# Designing an antibody against a bacterial Lcl C-terminal domain

The target is a bacterial Lcl C-terminal domain-containing protein, possibly just one domain of it. The site spans strands rich in aromatic side chains, flanked by loops that carry both positive and negative charges.

Target sequence: MSQPKYIKIGADGAHLPDDATEWVAVHLPEHGLTFSATSVVDEDVPHADCEAACKALTLTGHSDWDLPTIDELQLLIDRSRYNPAIDTDFFRDIQSDWYWSKTPAAWSSSAAWLVGFYIGSVSYYRRHGGGFALAVRRSGQ

Starting antibody Fv: VH: EVQLVESGGGLVQPGGSLRLSCAASGFTFSRFDMSWVRQAPGKGPEWVANILFYNNYTHYVDSVKGRFTISRDNAKNSLYLQMNSLRAEDTAVYYCARAESPGFEYDYWGQGTLVTVSS VL: DIQMTQSPSSLSASVGDRVTVTCRASEFISKRVNWYQQKPGKAPKVLIYAASYLQSGVPSRFSGSGSGTDFTLTISSLQPEDFATYYCQQHKLGIVTFGQGTKLEIK

In silico complex, binder last:
Amino acid sequence: MSQPKYIKIGADGAHLPDDATEWVAVHLPEHGLTFSATSVVDEDVPHADCEAACKALTLTGHSDWDLPTIDELQLLIDRSRYNPAIDTDFFRDIQSDWYWSKTPAAWSSSAAWLVGFYIGSVSYYRRHGGGFALAVRRSGQ
Amino acid sequence: EVQLVESGGGLVQPGGSLRLSCAASGFTFSRFDMSWVRQAPGKGPEWVANILFYNNYTHYVDSVKGRFTISRDNAKNSLYLQMNSLRAEDTAVYYCARAESPGFEYDYWGQGTLVTVSS
Amino acid sequence: DIQMTQSPSSLSASVGDRVTVTCRASEFISKRVNWYQQKPGKAPKVLIYAASYLQSGVPSRFSGSGSGTDFTLTISSLQPEDFATYYCQQHKLGIVTFGQGTKLEIK
Repeated sequence: MSQPKYIKIGADGAHLPDDATEWVAVHLPEHGLTFSATSVVDEDVPHADCEAACKALTLTGHSDWDLPTIDELQLLIDRSRYNPAIDTDFFRDIQSDWYWSKTPAAWSSSAAWLVGFYIGSVSYYRRHGGGFALAVRRSGQ
Repeated sequence: EVQLVESGGGLVQPGGSLRLSCAASGFTFSRFDMSWVRQAPGKGPEWVANILFYNNYTHYVDSVKGRFTISRDNAKNSLYLQMNSLRAEDTAVYYCARAESPGFEYDYWGQGTLVTVSS
Repeated sequence: DIQMTQSPSSLSASVGDRVTVTCRASEFISKRVNWYQQKPGKAPKVLIYAASYLQSGVPSRFSGSGSGTDFTLTISSLQPEDFATYYCQQHKLGIVTFGQGTKLEIK
């Protein structure tokens, strides 16, 4: 059939086979998006810290990583699983917890949208609250 | 003015059923996670169930799984709790509570409705 | 399930006293703790969210601290209206657990 949903990406940016045991990022060829394979923060932190962590990231030889929009982050939800609701064959060490997006809540700039990978929830939270982050990189920027 | 009004409590025999309702007003109901929280006489609150606003996903405390069902009707601004196979330990005041965010900060509570399960 | 254990179960104090109530989680929950006050015949009222942030309209004499497993609610100078039962509440993983409560009584 056609394109795979996910492709493992090595530290040098190489596309890897599905059975690779070492990779640092996950590419979504249908969407032209590449996500970090793990959280860019070690514990849940405020939204601003997650933004800063993405800006500071150098991965796959690139430094144009960003916090995903809520629409981009939702692409990773796999509700056929839970605890976490994400494909753990590709995303490593994922906490069954809340992950920040860059999308502000339309009614308040002090809140932003996020995804909960426990059951694949979408909600919003005050930016002072804690969350993890997966970084994203977009093709054709 | 945010208001939450519970109804449907009462006296029921063990093994019986009740359906609780919560009428919401004064806020955009469809954008909030909602929970049922119960409090037995002389005890602290116990979370029973929640229903998430985005995808209507539900969670339950272990003691009610398979017996209770939380649901919502956003068109009617209403939250429900169907309680089946009731036991004496389910006796409590049941509160409808609004969660401000995924932090489950219950910032508005109803007045509560008493459920008594007794032979 | 994550259990929340409060200490003490009850506490006697005088107006003007500094009071602390502690809460311990059975596992790491970061800062995912809220604190509530409940007076007889009323529903609980949230005081503190995210372990240390004051809810709007709550007096500044209330404060919260802690991260990980150990959390503290402090009232810096007790007022007559502060005699109530206090609960901590965790919300990690979208599952909610309340502590058993600390009843604060007038001495």

Residues are numbered sequentially along each chain. All structures and binding effects here are computed, not measured, and may be mistaken. Each step makes one or two swaps in the baseline, the best design so far.

## CDR-H2 and the target's strands

Step 1, heavy-chain L52Y, scores above the starting design and becomes the baseline. In this CDR-H2 position, leucine only grazes target Ser121, whereas tyrosine rests against both Ser121 and Trp98. A broad aromatic ring probably fills the space better, although heavy-chain Pro102 loses contact with target Tyr124.

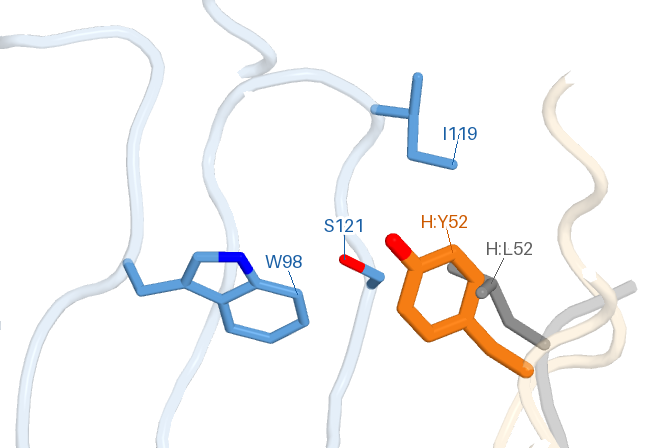
Heavy-chain L52Y, with the old side chain in gray, the new one in orange and target Trp98, Ile119 and Ser121 in blue. These views use one predicted model apiece and draw its polar contacts as dashes; only those that persist from model to model count as bonds in the text.

Step 2, heavy-chain N55D/Y57F, is favored by the calculation, and both swaps are kept. Asp55 turns asparagine's faint contact with target Arg79 into a salt bridge. Nearby, Phe57 retains tyrosine's contacts with target Arg79 and Ile119 and adds Gly120 and Ser121. The gain could come from the charge pair, the wider packing or both.

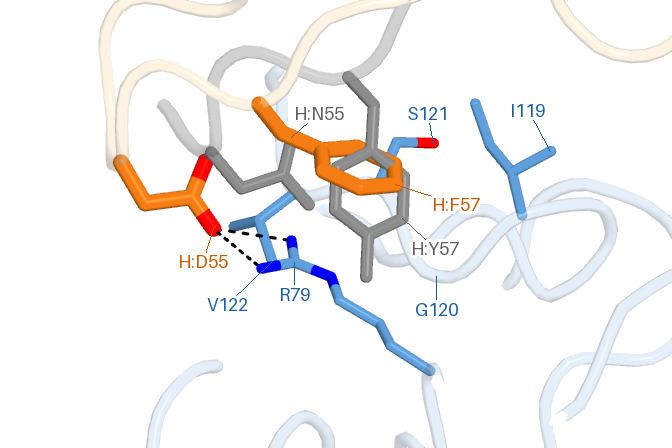
Heavy-chain N55D/Y57F beside target Arg79, Ile119, Gly120 and Ser121.

## The light chain and the charged rim

In step 3, light-chain R32Y/Y49N underperforms in silico and is dropped. Arg32 in CDR-L1 forms salt bridges with target Asp44 and Asp97. Tyrosine preserves its hydrogen bond to the target's Gly130 backbone and meets Tyr125, but offers the acids no charge. In the framework, Asn49 gives up tyrosine's hydrogen bond and packing with target Arg126, so either swap could be costly.

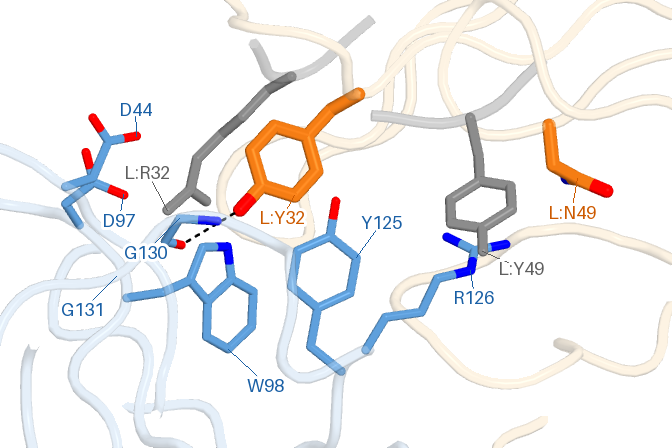
Light-chain R32Y/Y49N with target Asp44, Asp97, Tyr125, Arg126 and Gly130.

Step 4, light-chain R32L/Q55Y, scores below the baseline, which stays in place. Nonpolar Leu32 loses both salt bridges and the backbone hydrogen bond, and merely brushes target Tyr125. In CDR-L2, Tyr55 lacks glutamine's hydrogen bond to target Arg126. Both swaps remove polar pairings with little in return.

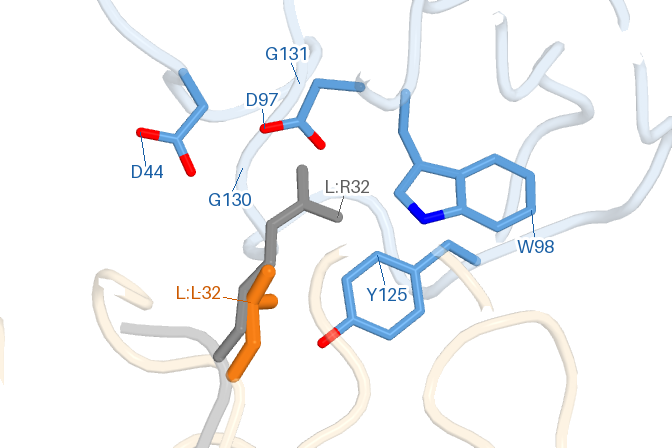
Light-chain R32L near target Asp44, Asp97, Tyr125 and Gly130.

## Both chains around target Trp98

Step 5 pairs heavy-chain Y52L with light-chain L93K and is disfavored by the calculation. Leu52 still meets target Ser121 but loses the ring's contacts with Trp98 and Ser123. In CDR-L3, Lys93 lies against target Tyr118 just as leucine does. Step 1 makes the missing ring the likelier cause, and neither swap is kept.

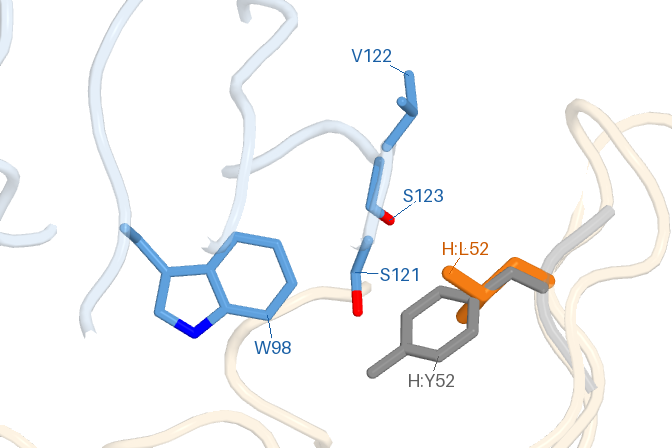
Heavy-chain Y52L with target Trp98, Ser121 and Ser123.

Step 6, heavy-chain Y52L with light-chain R32Y, scores far below the baseline and is discarded. The calculation cannot place this antibody reliably, so its new contacts are unknown. Plausibly, it suffers from losing both the ring beside target Trp98 and the charge between target Asp44 and Asp97.

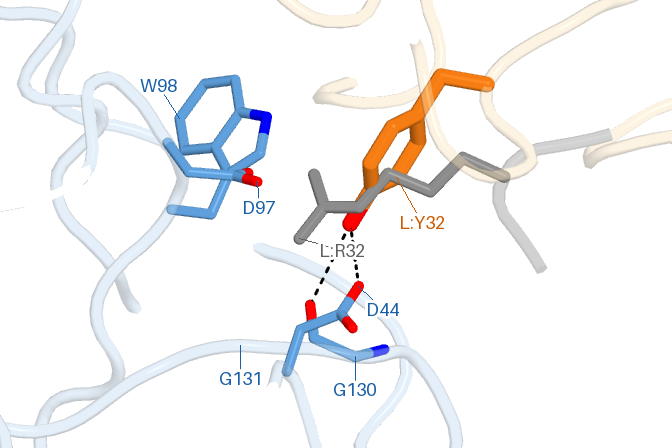
Light-chain R32Y with target Asp44, Asp97 and Trp98.

## Across CDR-H2 and CDR-H3

Heavy-chain Y54F/D55N, step 7, is predicted to destabilize the complex and is set aside. Phe54 stays against target Trp113 and Val122, but without a hydroxyl it loses the hydrogen bond to Gln74. Neutral Asn55 gives up the salt bridge to target Arg79. Either polar link may matter, and this step cannot separate them.

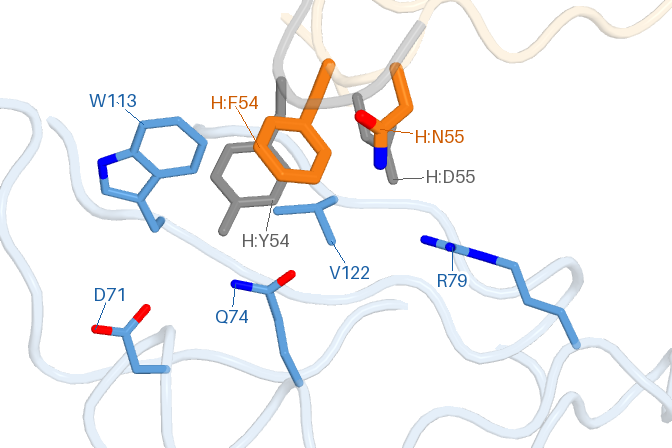
Heavy-chain Y54F/D55N near target Gln74, Arg79, Trp113 and Val122.

Step 8, heavy-chain S101H in CDR-H3, scores about level with the baseline, so serine stays. Histidine keeps the contact with target Tyr124 but not serine's hydrogen bond to Ser123, which suggests that this bond is dispensable.

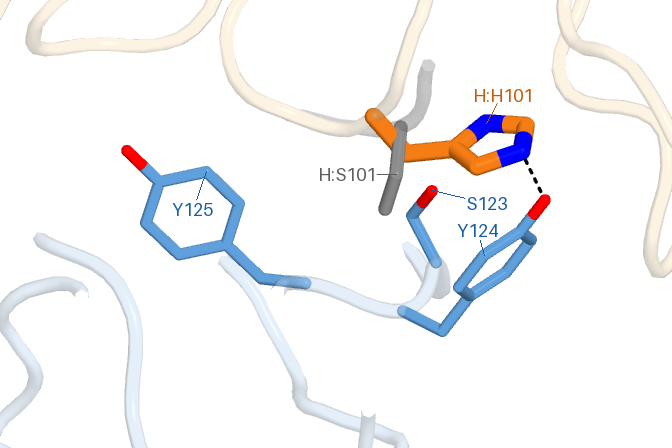
Heavy-chain S101H beside target Ser123, Tyr124 and Tyr125.

Step 9 combines heavy-chain G103N with light-chain R32Y and underperforms by a wide margin in silico. Asn103 packs and hydrogen-bonds with target Tyr125, which glycine hardly reaches. Light-chain Tyr32 hydrogen-bonds to target Asp44, but both of arginine's salt bridges disappear. The lost charge probably hurts, and CDR-H3 may also need glycine's flexibility. Both swaps are dropped.

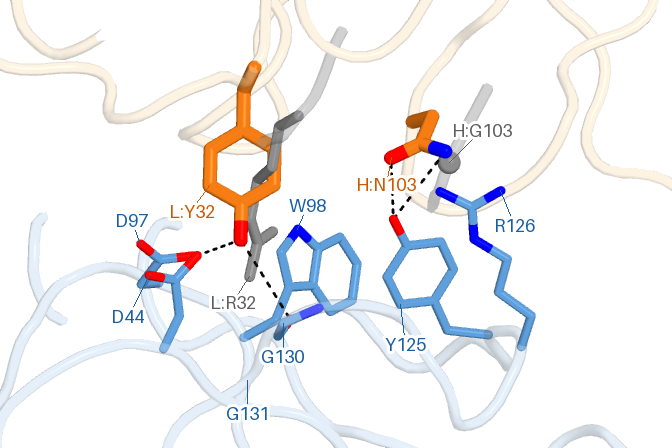
Heavy-chain G103N and light-chain R32Y with target Asp44, Asp97 and Tyr125.

In step 10, heavy-chain Y52K is strongly disfavored by the calculation, and tyrosine remains. Where the ring sits against target Trp98, Ser121 and Ser123, lysine makes only glancing contacts. Heavy-chain Phe57 also loses its packing with target Arg79 and Ser121. A flexible, charged side chain seems a poor substitute for a flat ring here.

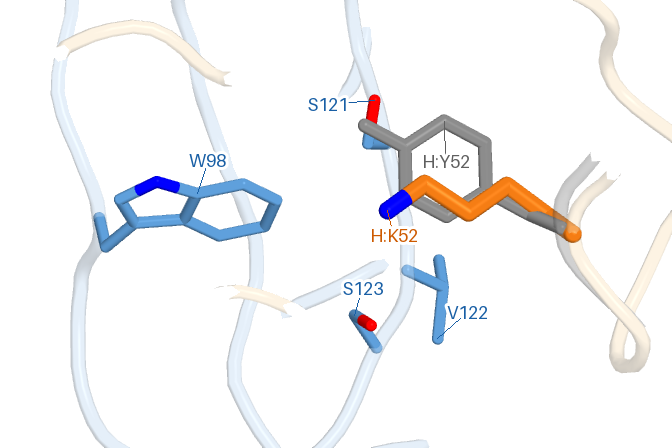
Heavy-chain Y52K with target Trp98, Ser121, Val122 and Ser123.

## CDR-L3 and the surrounding loops

Step 11, heavy-chain Y52F with light-chain I95P, outperforms the baseline in silico and replaces it. Of tyrosine's partners on the target, Phe52 keeps only Ser121, while Pro95 in CDR-L3 loses isoleucine's contact with target Tyr118. The contacts do not explain this gain.

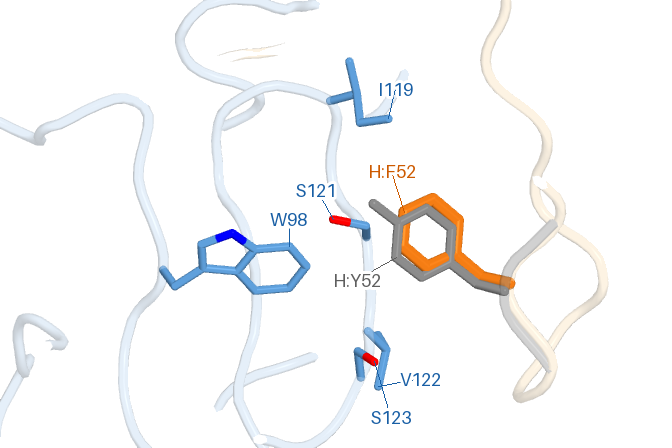
Heavy-chain Y52F beside target Trp98, Ser121 and Ser123.

Step 12, heavy-chain Y54D with light-chain R32K, is predicted to destabilize the complex greatly and is not kept. Asp54 loses tyrosine's hydrogen bond to target Gln74 and its packing with Trp113 and Val122. Lys32 still bridges target Asp44 and Asp97, but lacks arginine's bond to the Gly130 backbone. Light-chain Lys92 also loses a salt bridge to target Asp97. Keeping the charge at light-chain position 32 is not enough in this pair, though the missing heavy-chain ring could account for much of the drop.

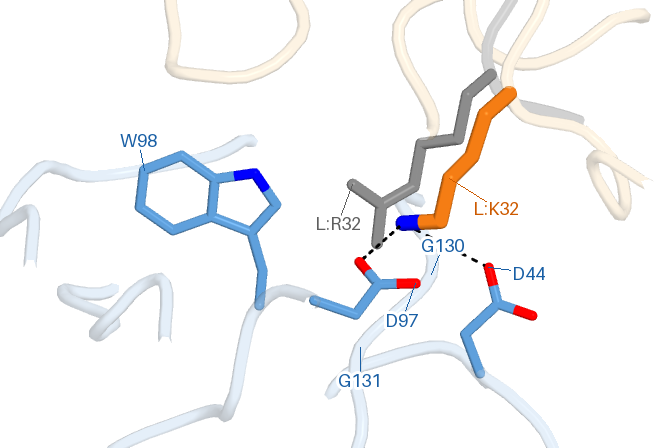
Light-chain R32K with target Asp44, Asp97 and Gly130.

Step 13 joins heavy-chain F32A to light-chain P95M and is predicted to stabilize the complex, giving a new baseline. In CDR-H1, Phe32 only skims target Tyr124, and alanine has no lasting contact. Met95 reaches target Tyr118, which proline does not. That restored packing may help, but neither swap is tested alone.

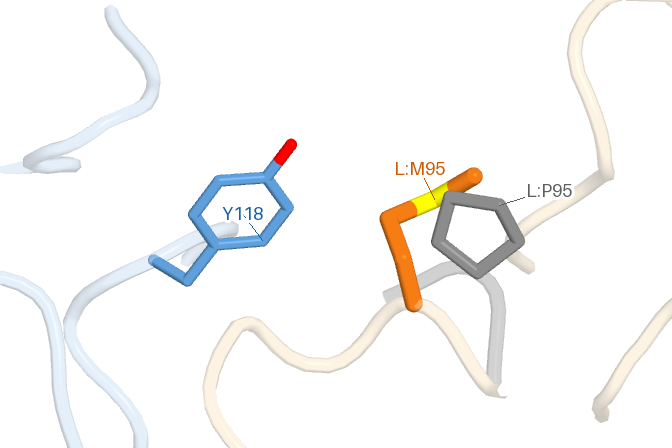
Light-chain P95M beside target Tyr118.

In step 14, heavy-chain F52Y with light-chain V96I scores below the baseline and is dropped. Phe52 now touches target Trp98 and Ser121, whereas tyrosine holds only Ser121. Neither light-chain Val96 nor its replacement makes steady contact with the target. Together with step 11, this hints that the ring does better without a hydroxyl, though both comparisons include a second swap.

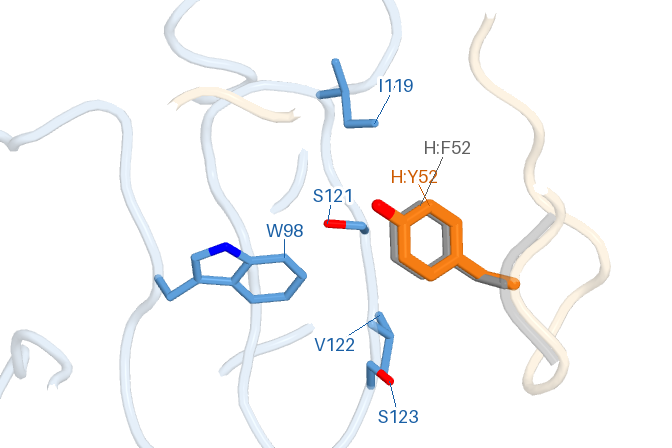
Heavy-chain F52Y near target Trp98, Ile119 and Ser121.

## The target's arginines

Step 15, heavy-chain D55S/E105K, is disfavored by the calculation, leaving the baseline unchanged. Asp55 pairs with target Arg79, and Glu105 in CDR-H3 with target Arg126, but neither replacement keeps a steady contact. Heavy-chain Glu100 picks up a salt bridge to target Arg126, apparently without making up the loss.

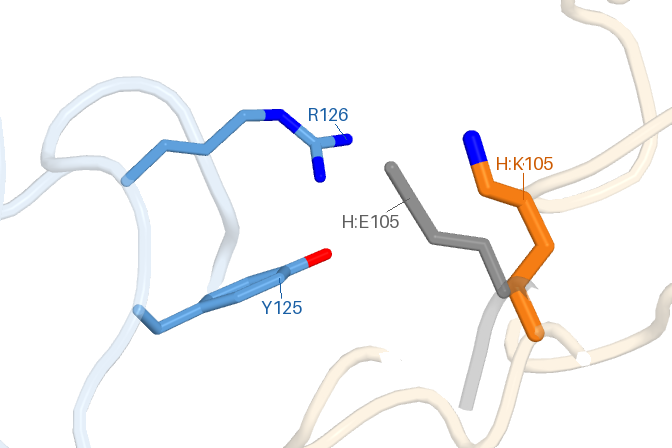
Heavy-chain E105K with target Tyr125 and Arg126.

## What this target wants

The best design comes from step 13 and scores far above the start, with a confidently predicted interface. It carries heavy-chain F32A/L52F/N55D/Y57F and light-chain I95M.

Final sequence: VH: EVQLVESGGGLVQPGGSLRLSCAASGFTFSRADMSWVRQAPGKGPEWVANIFFYDNFTHYVDSVKGRFTISRDNAKNSLYLQMNSLRAEDTAVYYCARAESPGFEYDYWGQGTLVTVSS VL: DIQMTQSPSSLSASVGDRVTVTCRASEFISKRVNWYQQKPGKAPKVLIYAASYLQSGVPSRFSGSGSGTDFTLTISSLQPEDFATYYCQQHKLGMVTFGQGTKLEIK

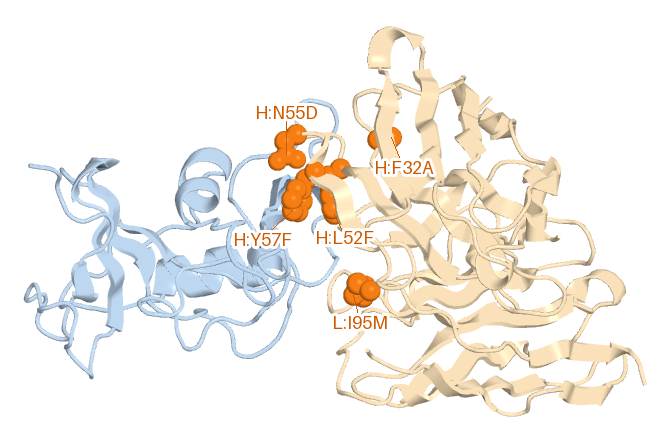
The whole final complex, with the target in pale blue, the binder in pale orange and side chains that differ from the start as orange spheres.

The predictions favor an aromatic CDR-H2. The clearest case is a ring at heavy-chain position 52, probably phenylalanine, against target Trp98 and Ser121. Paired swaps also support heavy-chain Tyr54 by target Gln74 and Trp113, heavy-chain Phe57 by target Ile119 and, more tentatively, light-chain Met95 by target Tyr118.

Around that packing, they favor complementary charges: light-chain Arg32 between target Asp44 and Asp97, heavy-chain Asp55 facing target Arg79, and heavy-chain Glu105 facing target Arg126. They argue against leucine or lysine at heavy-chain position 52, and against removing those two acids together. Every design that replaces heavy-chain Tyr54 or light-chain Arg32 also scores lower, though always with another swap alongside.